An arginine in a loop, between two helices, is the landmark of this binding site: long, positively charged and able to pack, hydrogen-bond or pair with an acid. It belongs to a TetR-family regulatory protein from Actinomycetes, the target here; proteins of this family typically bind DNA and repress transcription. The binder is a nanobody, a single antibody domain that makes contact through three variable loops (CDR1 to CDR3) and parts of its framework.

Target sequence: MNEHAEGSSTRRKLLDAARSEFAENGIAGGRVNRIAERAGVNKERIYGYFGSKEKLFDAVIMEALTELGQAHPLTQETDLDEYIGAVFDFHRARPDLLRLLMWESLHYRKEDLPSDEARSQVYLDKVQSLAQLIGREADARTAISLFSLIGIAAWPSTVPQLLTMVTGGTEPAVDEATLRASIIELGKRAIGA

Starting nanobody: QVQLQESGGGLVQAGGSLRLSCAASGSISSNDSMGWYRQAPGKQREFVAISGGSIIVYAGSVKGRFTISRDNAKNTVYLQMNSLEPEDTAVYYCNVAKGYVEYWGQGTQVTVSA

Residues are numbered sequentially along each chain as shown, not by an antibody scheme. All structures and all changes in binding described here were predicted by computation; none was measured.

The landmark is the target's Arg94. In the starting design, the binder's Tyr37 hydrogen-bonded to it, Ile50 and Ala97 packed against it, and Glu102 formed a salt bridge with it. Nearby, the binder's Tyr100 lay among target residues Ala23, Glu24, Pro95, Asp96 and Arg99. At the other edge, the binder's Arg45 paired with Asp16, while Ile55 and Val57 packed on Asp89 and its neighbors. Each variant below was compared with the working design, meaning the best one so far.

## Glutamate 102 to asparagine

Glutamate 102 to asparagine, in CDR3 of the binder: likely a better binder than the starting design, so the mutation was kept. Glu102 had a salt bridge with the target's Arg94, but its negative charge also sat close to the target's Asp96. Asn102 replaced the salt bridge with a hydrogen bond to Arg94 and added one to Asp96. The binder's backbone at this position stayed bonded to Ser20. Asparagine is both shorter and uncharged, and either property may have helped; the contacts alone do not separate them.

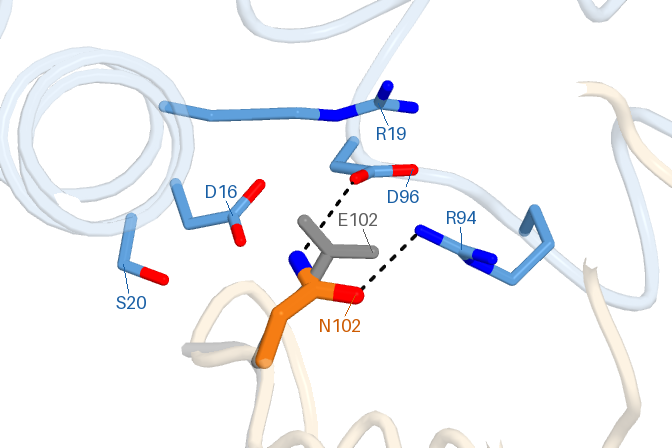
Glutamate 102 to asparagine, with the old side chain in gray, the new one in orange and target residues including Ser20, Arg94 and Asp96 in blue. Here and below, any dashes link polar atoms that lie close in one sampled model; the description keeps to bonds found in a majority of the models.

## Alanine 97 to serine

Carrying alanine 97 to serine, also in CDR3, the binder was predicted to be unchanged in binding relative to the working design, and the mutation was not carried forward. Ala97 packed on the target's Arg94, and Ser97 did the same. Serine brought a polar group but no new contact with it, which is probably why little changed.

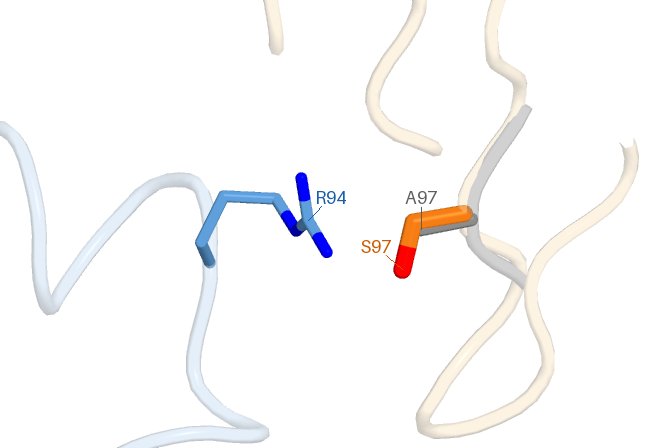
Alanine 97 to serine, shown beside the target's Arg94.

## Alanine 97 to glutamine, with valine 101 to isoleucine

The variant with alanine 97 to glutamine and valine 101 to isoleucine, both in CDR3, was predicted to outperform the working design, and it became the new one. Where Ala97 had only packed on Arg94, Gln97 also packed on the target's Asp96 and hydrogen-bonded to both its side chain and its backbone. Ile101 kept Val101's packing on Glu24 and added Ser20. Glutamine's longer, polar side chain plausibly accounts for the new bonds to Asp96, but the two mutations arrived together, so the predicted gain belongs to the pair.

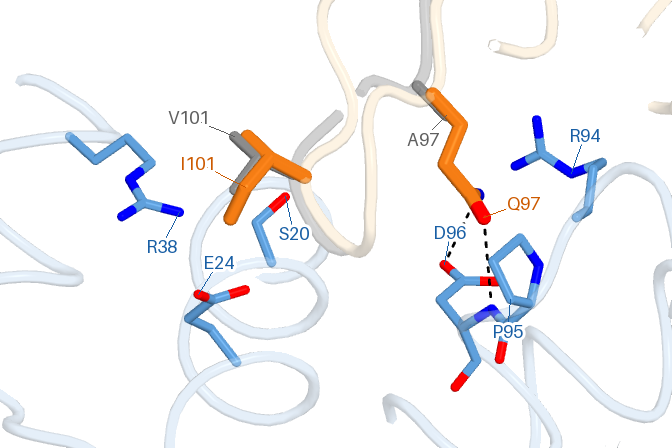
Alanine 97 to glutamine and valine 101 to isoleucine, with target residues including Ser20, Glu24, Arg94 and Asp96.

## Asparagine 95 to tryptophan, with isoleucine 101 to leucine

All told, the variant with asparagine 95 to tryptophan and isoleucine 101 to leucine, again in CDR3, was predicted to bind the target no differently, and the working design stayed as it was. Asn95 had hydrogen-bonded to the target's Arg94; Trp95 packed on it instead. Leu101 only grazed Ser20 and Glu24, which Ile101 had packed against. Elsewhere, the binder's Lys63 lost its salt bridge with Glu82, while Ser33 gained a hydrogen bond to the backbone of Ala93. These gains and losses may have roughly cancelled, though the contacts cannot show how much each counted.

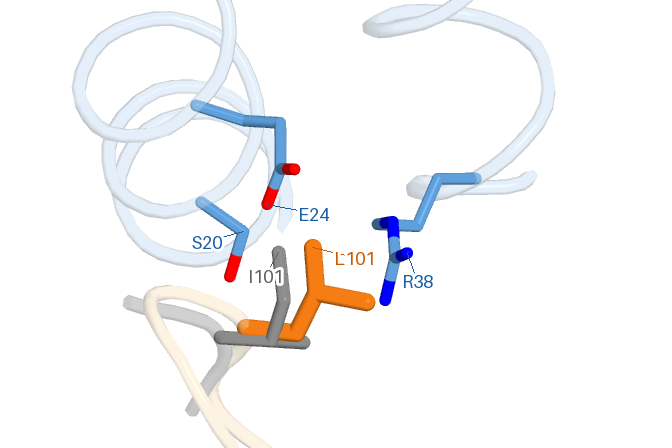
Isoleucine 101 to leucine, near the target's Ser20, Glu24 and Arg38.

## Isoleucine 55 to leucine, with asparagine 102 to tyrosine

For isoleucine 55 to leucine in CDR2 combined with asparagine 102 to tyrosine in CDR3, the affinity flag read strongly down: a much poorer predicted binder, not kept. Leu55 packed on the target's Asp89 and Arg92 just as Ile55 had. Tyr102 kept the backbone bond to Ser20 and a hydrogen bond to Asp96, and reached Arg19, but it packed on Arg94 rather than hydrogen-bonding to it. The binder's Gln97 also lost both its bonds to Asp96. The bulk of tyrosine may have disturbed this polar cluster, although the paired mutations leave the blame unassigned.

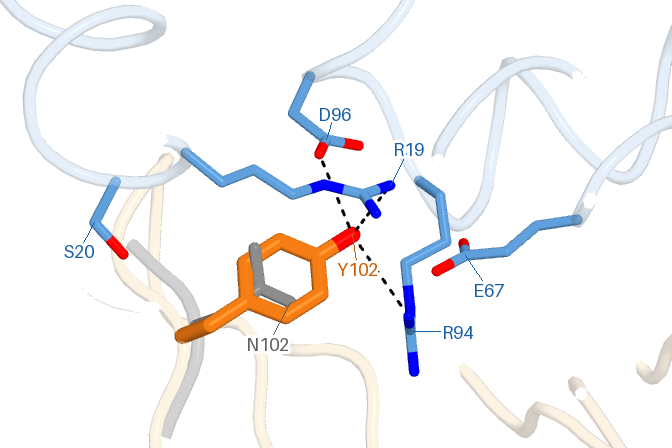
Asparagine 102 to tyrosine, with target residues including Arg19, Ser20, Arg94 and Asp96.

## Serine 33 to aspartate

Serine 33 to aspartate, in CDR1 of the binder: likely a far poorer binder than the working design, and not adopted. Ser33 lay close to the target's Ala93 and Arg94 with only slight contact. For the aspartate variant, the modelling did not settle on a reliable placement, so its contacts cannot be read. The result is a useful caution, because a negative charge near an arginine might look attractive on paper. The contacts do not explain the predicted drop.

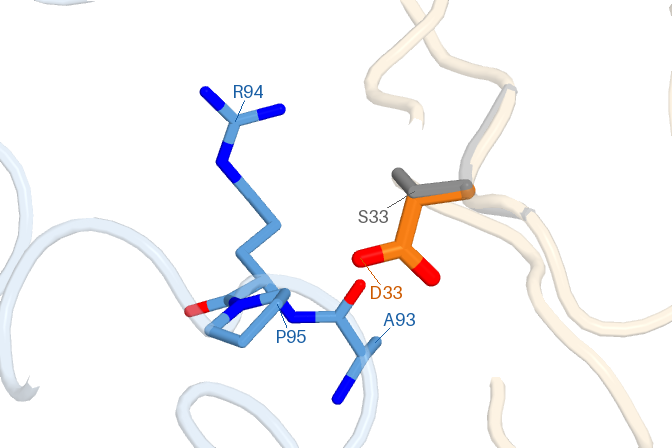
Serine 33 to aspartate, with the variant laid onto the earlier design's pose near the target's Ala93, Arg94 and Pro95.

## Isoleucine 28 to valine

Carrying isoleucine 28 to valine, in CDR1, the binder was predicted to be on a par with the working design, which was left unchanged. Neither side chain made steady contact with the target. The binder's Tyr100 lost its hydrogen bond to Arg99 in this model, with no visible cost. Swapping one greasy side chain for a slightly smaller one, away from the target, would be expected to matter little.

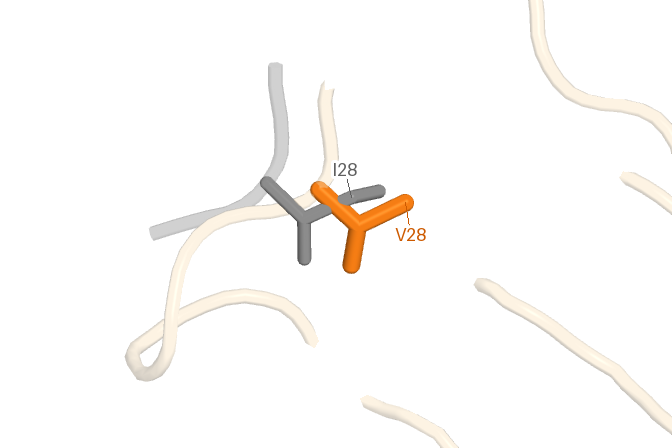
Isoleucine 28 to valine, with no target residue close enough to be drawn.

## Asparagine 95 to lysine

The asparagine 95 to lysine variant, changed in CDR3, was predicted to fall far short of the working design and was dropped. Asn95 had hydrogen-bonded to the target's Arg94. With Lys95 the model gave no dependable arrangement of the two proteins, so there are no new contacts to compare. A likely reason is charge: lysine brings a second positive group close to an arginine, and the two would repel.

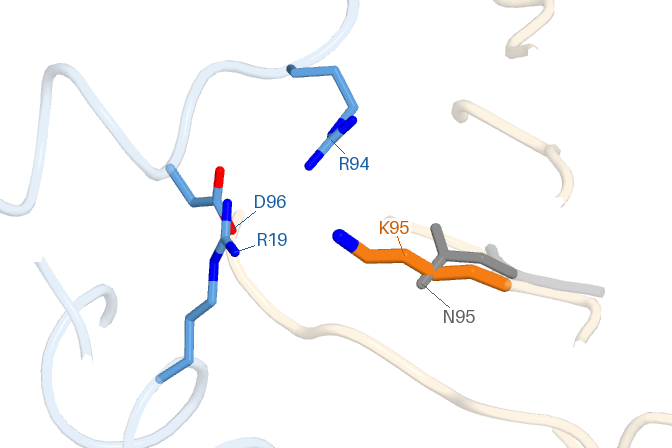
Asparagine 95 to lysine, near the target's Arg19, Arg94 and Asp96.

## Alanine 59 to glycine

All told, the alanine 59 to glycine variant, changed in CDR2, was predicted to bind about as strongly as the working design, and it was not carried forward. Ala59 only brushed the target's Ala71, and so did Gly59. The binder's Tyr100 again lost its hydrogen bond to Arg99 without a predicted penalty. Removing one small methyl group from a marginal contact probably cost little.

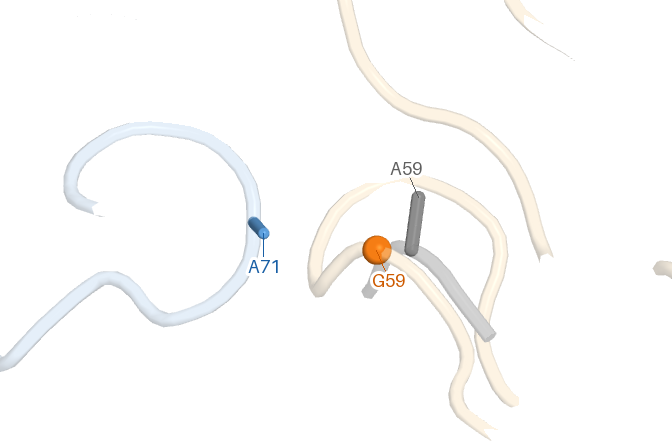
Alanine 59 to glycine, beside the target's Ala71.

## Tyrosine 100 to valine

For tyrosine 100 to valine, in CDR3, the affinity flag read flat: no predicted change, and the working design kept its tyrosine. Tyr100 packed on the target's Ala23, Glu24, Pro95, Asp96 and Arg99 and hydrogen-bonded to Arg99. Val100 lost that bond but still packed on all five residues. This suggests that nonpolar packing matters more here than the hydrogen bond or the aromatic ring.

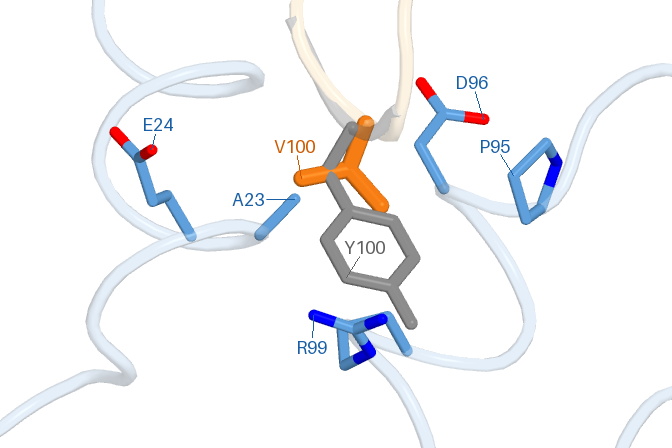
Tyrosine 100 to valine, among the target's Ala23, Glu24, Pro95, Asp96 and Arg99.

## Glycine 52 to arginine

Glycine 52 to arginine, in CDR2 of the binder: likely a better binder than the working design, and therefore its replacement. Gly52, with no side chain to offer, had made no steady contact with the target. Arg52 packed on the target's Ala93 and hydrogen-bonded to the backbone of Arg92. Two contacts faded elsewhere: Gln97's packing on Arg94 and Tyr100's bond to Arg99. The longer side chain's new contacts probably outweighed them.

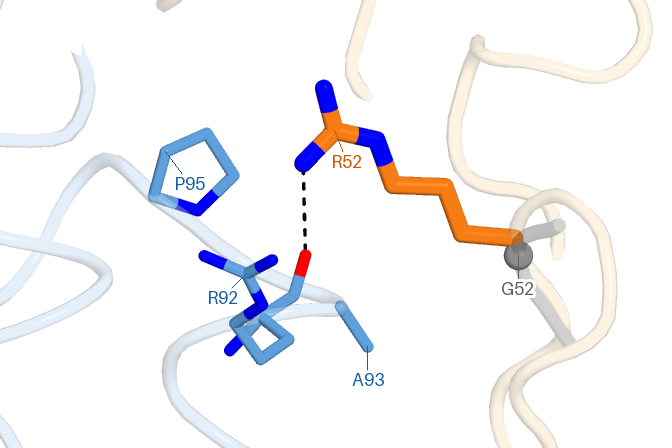
Glycine 52 to arginine, near the target's Arg92, Ala93 and Pro95.

## Serine 33 to tyrosine

Carrying serine 33 to tyrosine, in CDR1, the binder was predicted to be severely impaired relative to the working design, and the mutation was rejected. Where Ser33 had made only slight contact, Tyr33 packed on the target's Ala93, Arg94 and Pro95, and Tyr100 regained its bond to Arg99. More contact therefore came with much weaker predicted binding. Tyrosine's bulk may be poorly accommodated at this position, but the listed contacts do not show a cause.

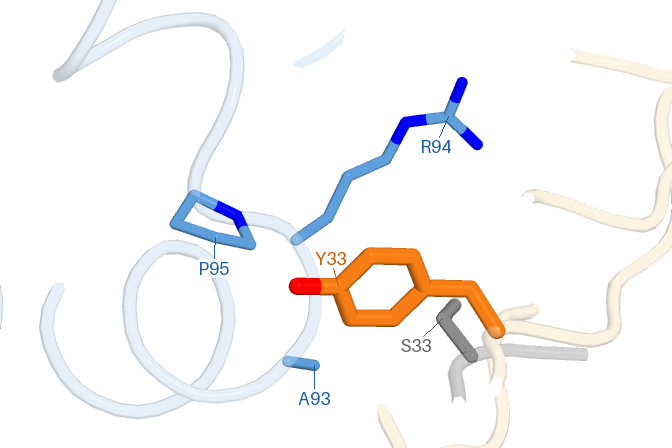
Serine 33 to tyrosine, against the target's Ala93, Arg94 and Pro95.

## Asparagine 102 to tryptophan

The asparagine 102 to tryptophan variant, changed in CDR3, was predicted to underperform the working design and was set aside. Trp102 kept the backbone bond to the target's Ser20 and a hydrogen bond to Asp96, and packed on Arg19, but it lost Asn102's hydrogen bond to Arg94. Gln97 lost its bond to Asp96's side chain, and Ile101 its packing on Ser20. The large aromatic group was probably a poor substitute for a small polar one.

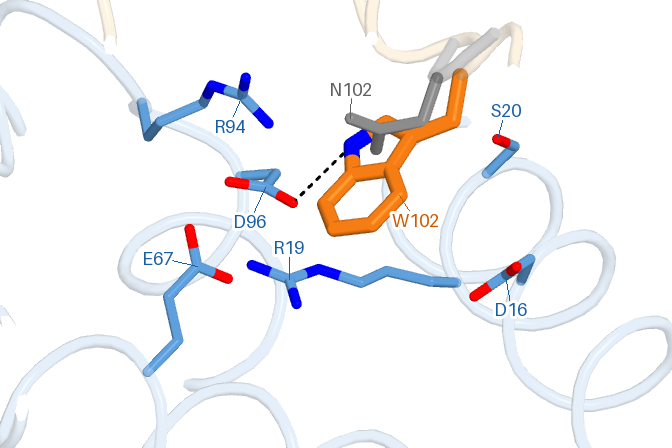
Asparagine 102 to tryptophan, with target residues including Arg19, Ser20, Arg94 and Asp96.

## Asparagine 102 to aspartate

All told, the asparagine 102 to aspartate variant was predicted to bind the target no differently, so the working design kept its asparagine. Asp102 formed a salt bridge with the target's Arg94 but placed a negative charge close to Asp96, where Asn102 had hydrogen-bonded to both. The backbone bond to Ser20 remained. Attraction to one neighbor and repulsion from the other may have balanced. Since aspartate matches asparagine in size, a negative charge alone does not seem ruinous here.

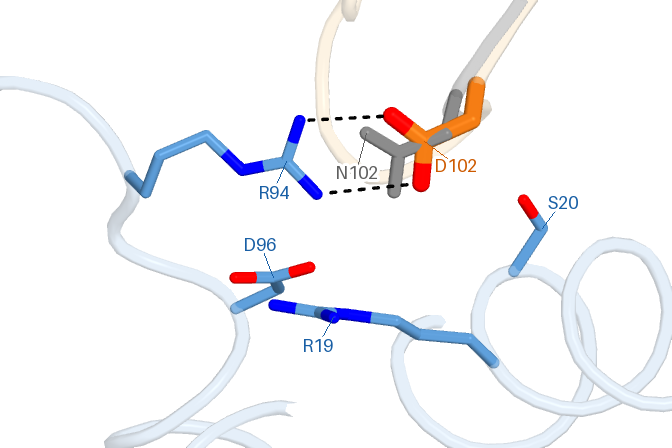
Asparagine 102 to aspartate, near the target's Arg19, Ser20, Arg94 and Asp96.

## Isoleucine 50 to serine, with arginine 52 to glutamate

For isoleucine 50 to serine with arginine 52 to glutamate, both in CDR2, the affinity flag read steeply down: far weaker predicted binding, and no change to the working design. Ile50 had packed on the target's Ala93 and Arg94, beside Arg52's contacts with Arg92 and Ala93. In the new model the nanobody sat elsewhere. Glu52 bonded with the target's Ser8, Ser9, Thr10 and Tyr49 and formed a salt bridge with the target's Arg45, while Ser50 made hardly any contact. Losing a greasy contact and reversing a charge together may have undermined the original placement; their separate effects are unknown.

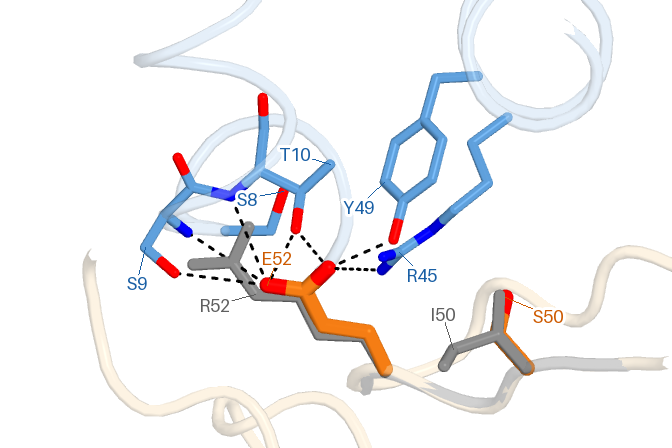
Arginine 52 to glutamate and isoleucine 50 to serine, with the old binder laid onto the new pose near the target's Ser8, Ser9, Thr10, Arg45 and Tyr49.

## Glutamine 97 to alanine, with asparagine 102 to threonine

Glutamine 97 to alanine and asparagine 102 to threonine, together in CDR3: likely a poorer binder than the working design, and not kept. Ala97 packed on the target's Arg94 but gave up all of Gln97's contacts with Asp96. Thr102 kept only the backbone bond to Ser20, losing the side-chain bonds to Arg94 and Asp96. The loss of polar contacts offers a reasonable explanation, shared between the two mutations.

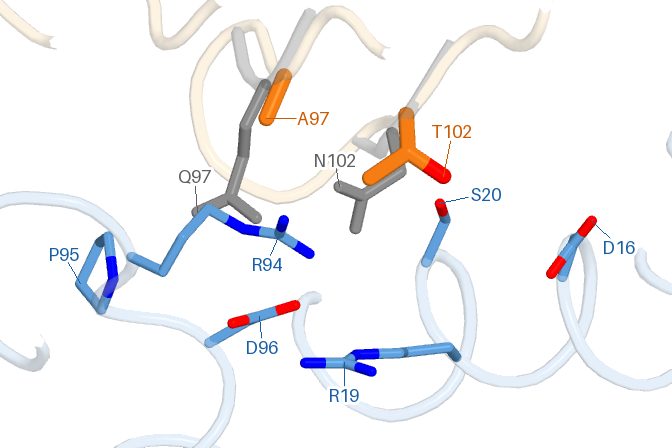
Asparagine 102 to threonine and glutamine 97 to alanine, with target residues including Ser20, Arg94 and Asp96.

## Serine 33 to isoleucine, with asparagine 102 to phenylalanine

Carrying serine 33 to isoleucine in CDR1 and asparagine 102 to phenylalanine in CDR3, the binder was predicted to be greatly impaired, and the working design stood. Ile33 packed on the target's Arg94. Phe102 packed on Arg19 and kept the backbone bond to Ser20, but lost the side-chain bonds to Arg94 and Asp96. Gln97 gained a bond to Arg94 while losing its bond to Asp96's side chain. Two larger, nonpolar side chains probably suited this polar area poorly, though neither can be blamed alone.

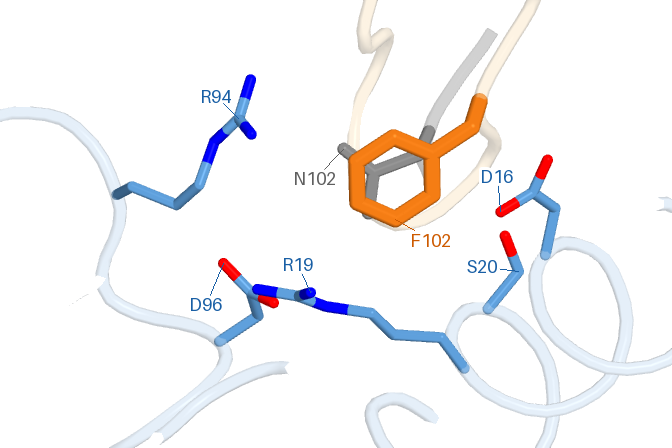
Asparagine 102 to phenylalanine, with target residues including Arg19, Ser20, Arg94 and Asp96.

## The final design

The best design overall was the one carrying glycine 52 to arginine, alanine 97 to glutamine, valine 101 to isoleucine and glutamate 102 to asparagine. It was predicted to bind far better than the starting nanobody, through a confidently modelled interface.

Final nanobody: QVQLQESGGGLVQAGGSLRLSCAASGSISSNDSMGWYRQAPGKQREFVAISRGSIIVYAGSVKGRFTISRDNAKNTVYLQMNSLEPEDTAVYYCNVQKGYINYWGQGTQVTVSA

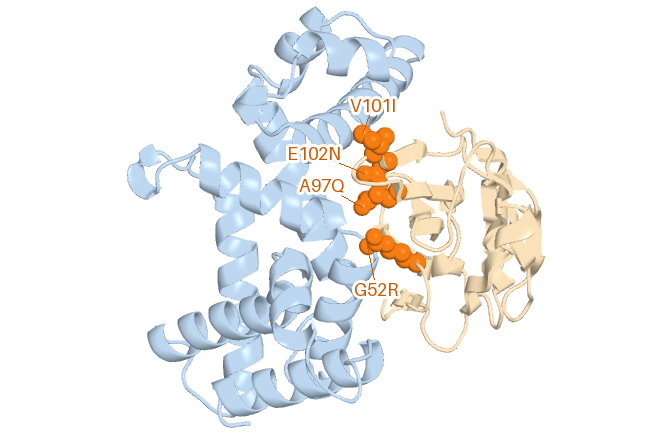
The whole final complex, with the target in pale blue, the binder in pale orange and the side chains that differ from the start as orange spheres.

## What this target wants from a binder

The predictions favor a CDR3 that meets the target's Arg94 and Asp96 with compact, polar chemistry. At position 102, asparagine and aspartate were predicted to do equally well; tryptophan did worse, and tyrosine, phenylalanine and threonine appeared only in weaker pairs. At position 97, glutamine is favored for its reach to Asp96, though its gain came alongside isoleucine 101 and was never isolated. At position 95, the predictions argue against lysine beside Arg94; tryptophan was tolerated, but only in a pair.

Position 100 wants packing, which valine supplied as well as tyrosine. In CDR2, a long arginine at position 52 is favored for reaching Arg92 and Ala93. Glutamate there, paired with the loss of Ile50, went with a different placement and much weaker predicted binding. Position 33 is best left as serine: aspartate and tyrosine were each predicted to be far worse, and isoleucine fared badly in a pair. Positions 28 and 59 tolerated small trims.

The binder's Tyr37, Arg45, Phe47, Val57, Gly60, Lys63 and Trp104 also touch the target in the final model, but they were never varied, so their importance remains untested. The broadest lesson is that extra contact is not enough: tyrosine 33 touched more of the target and was still predicted to bind far less well.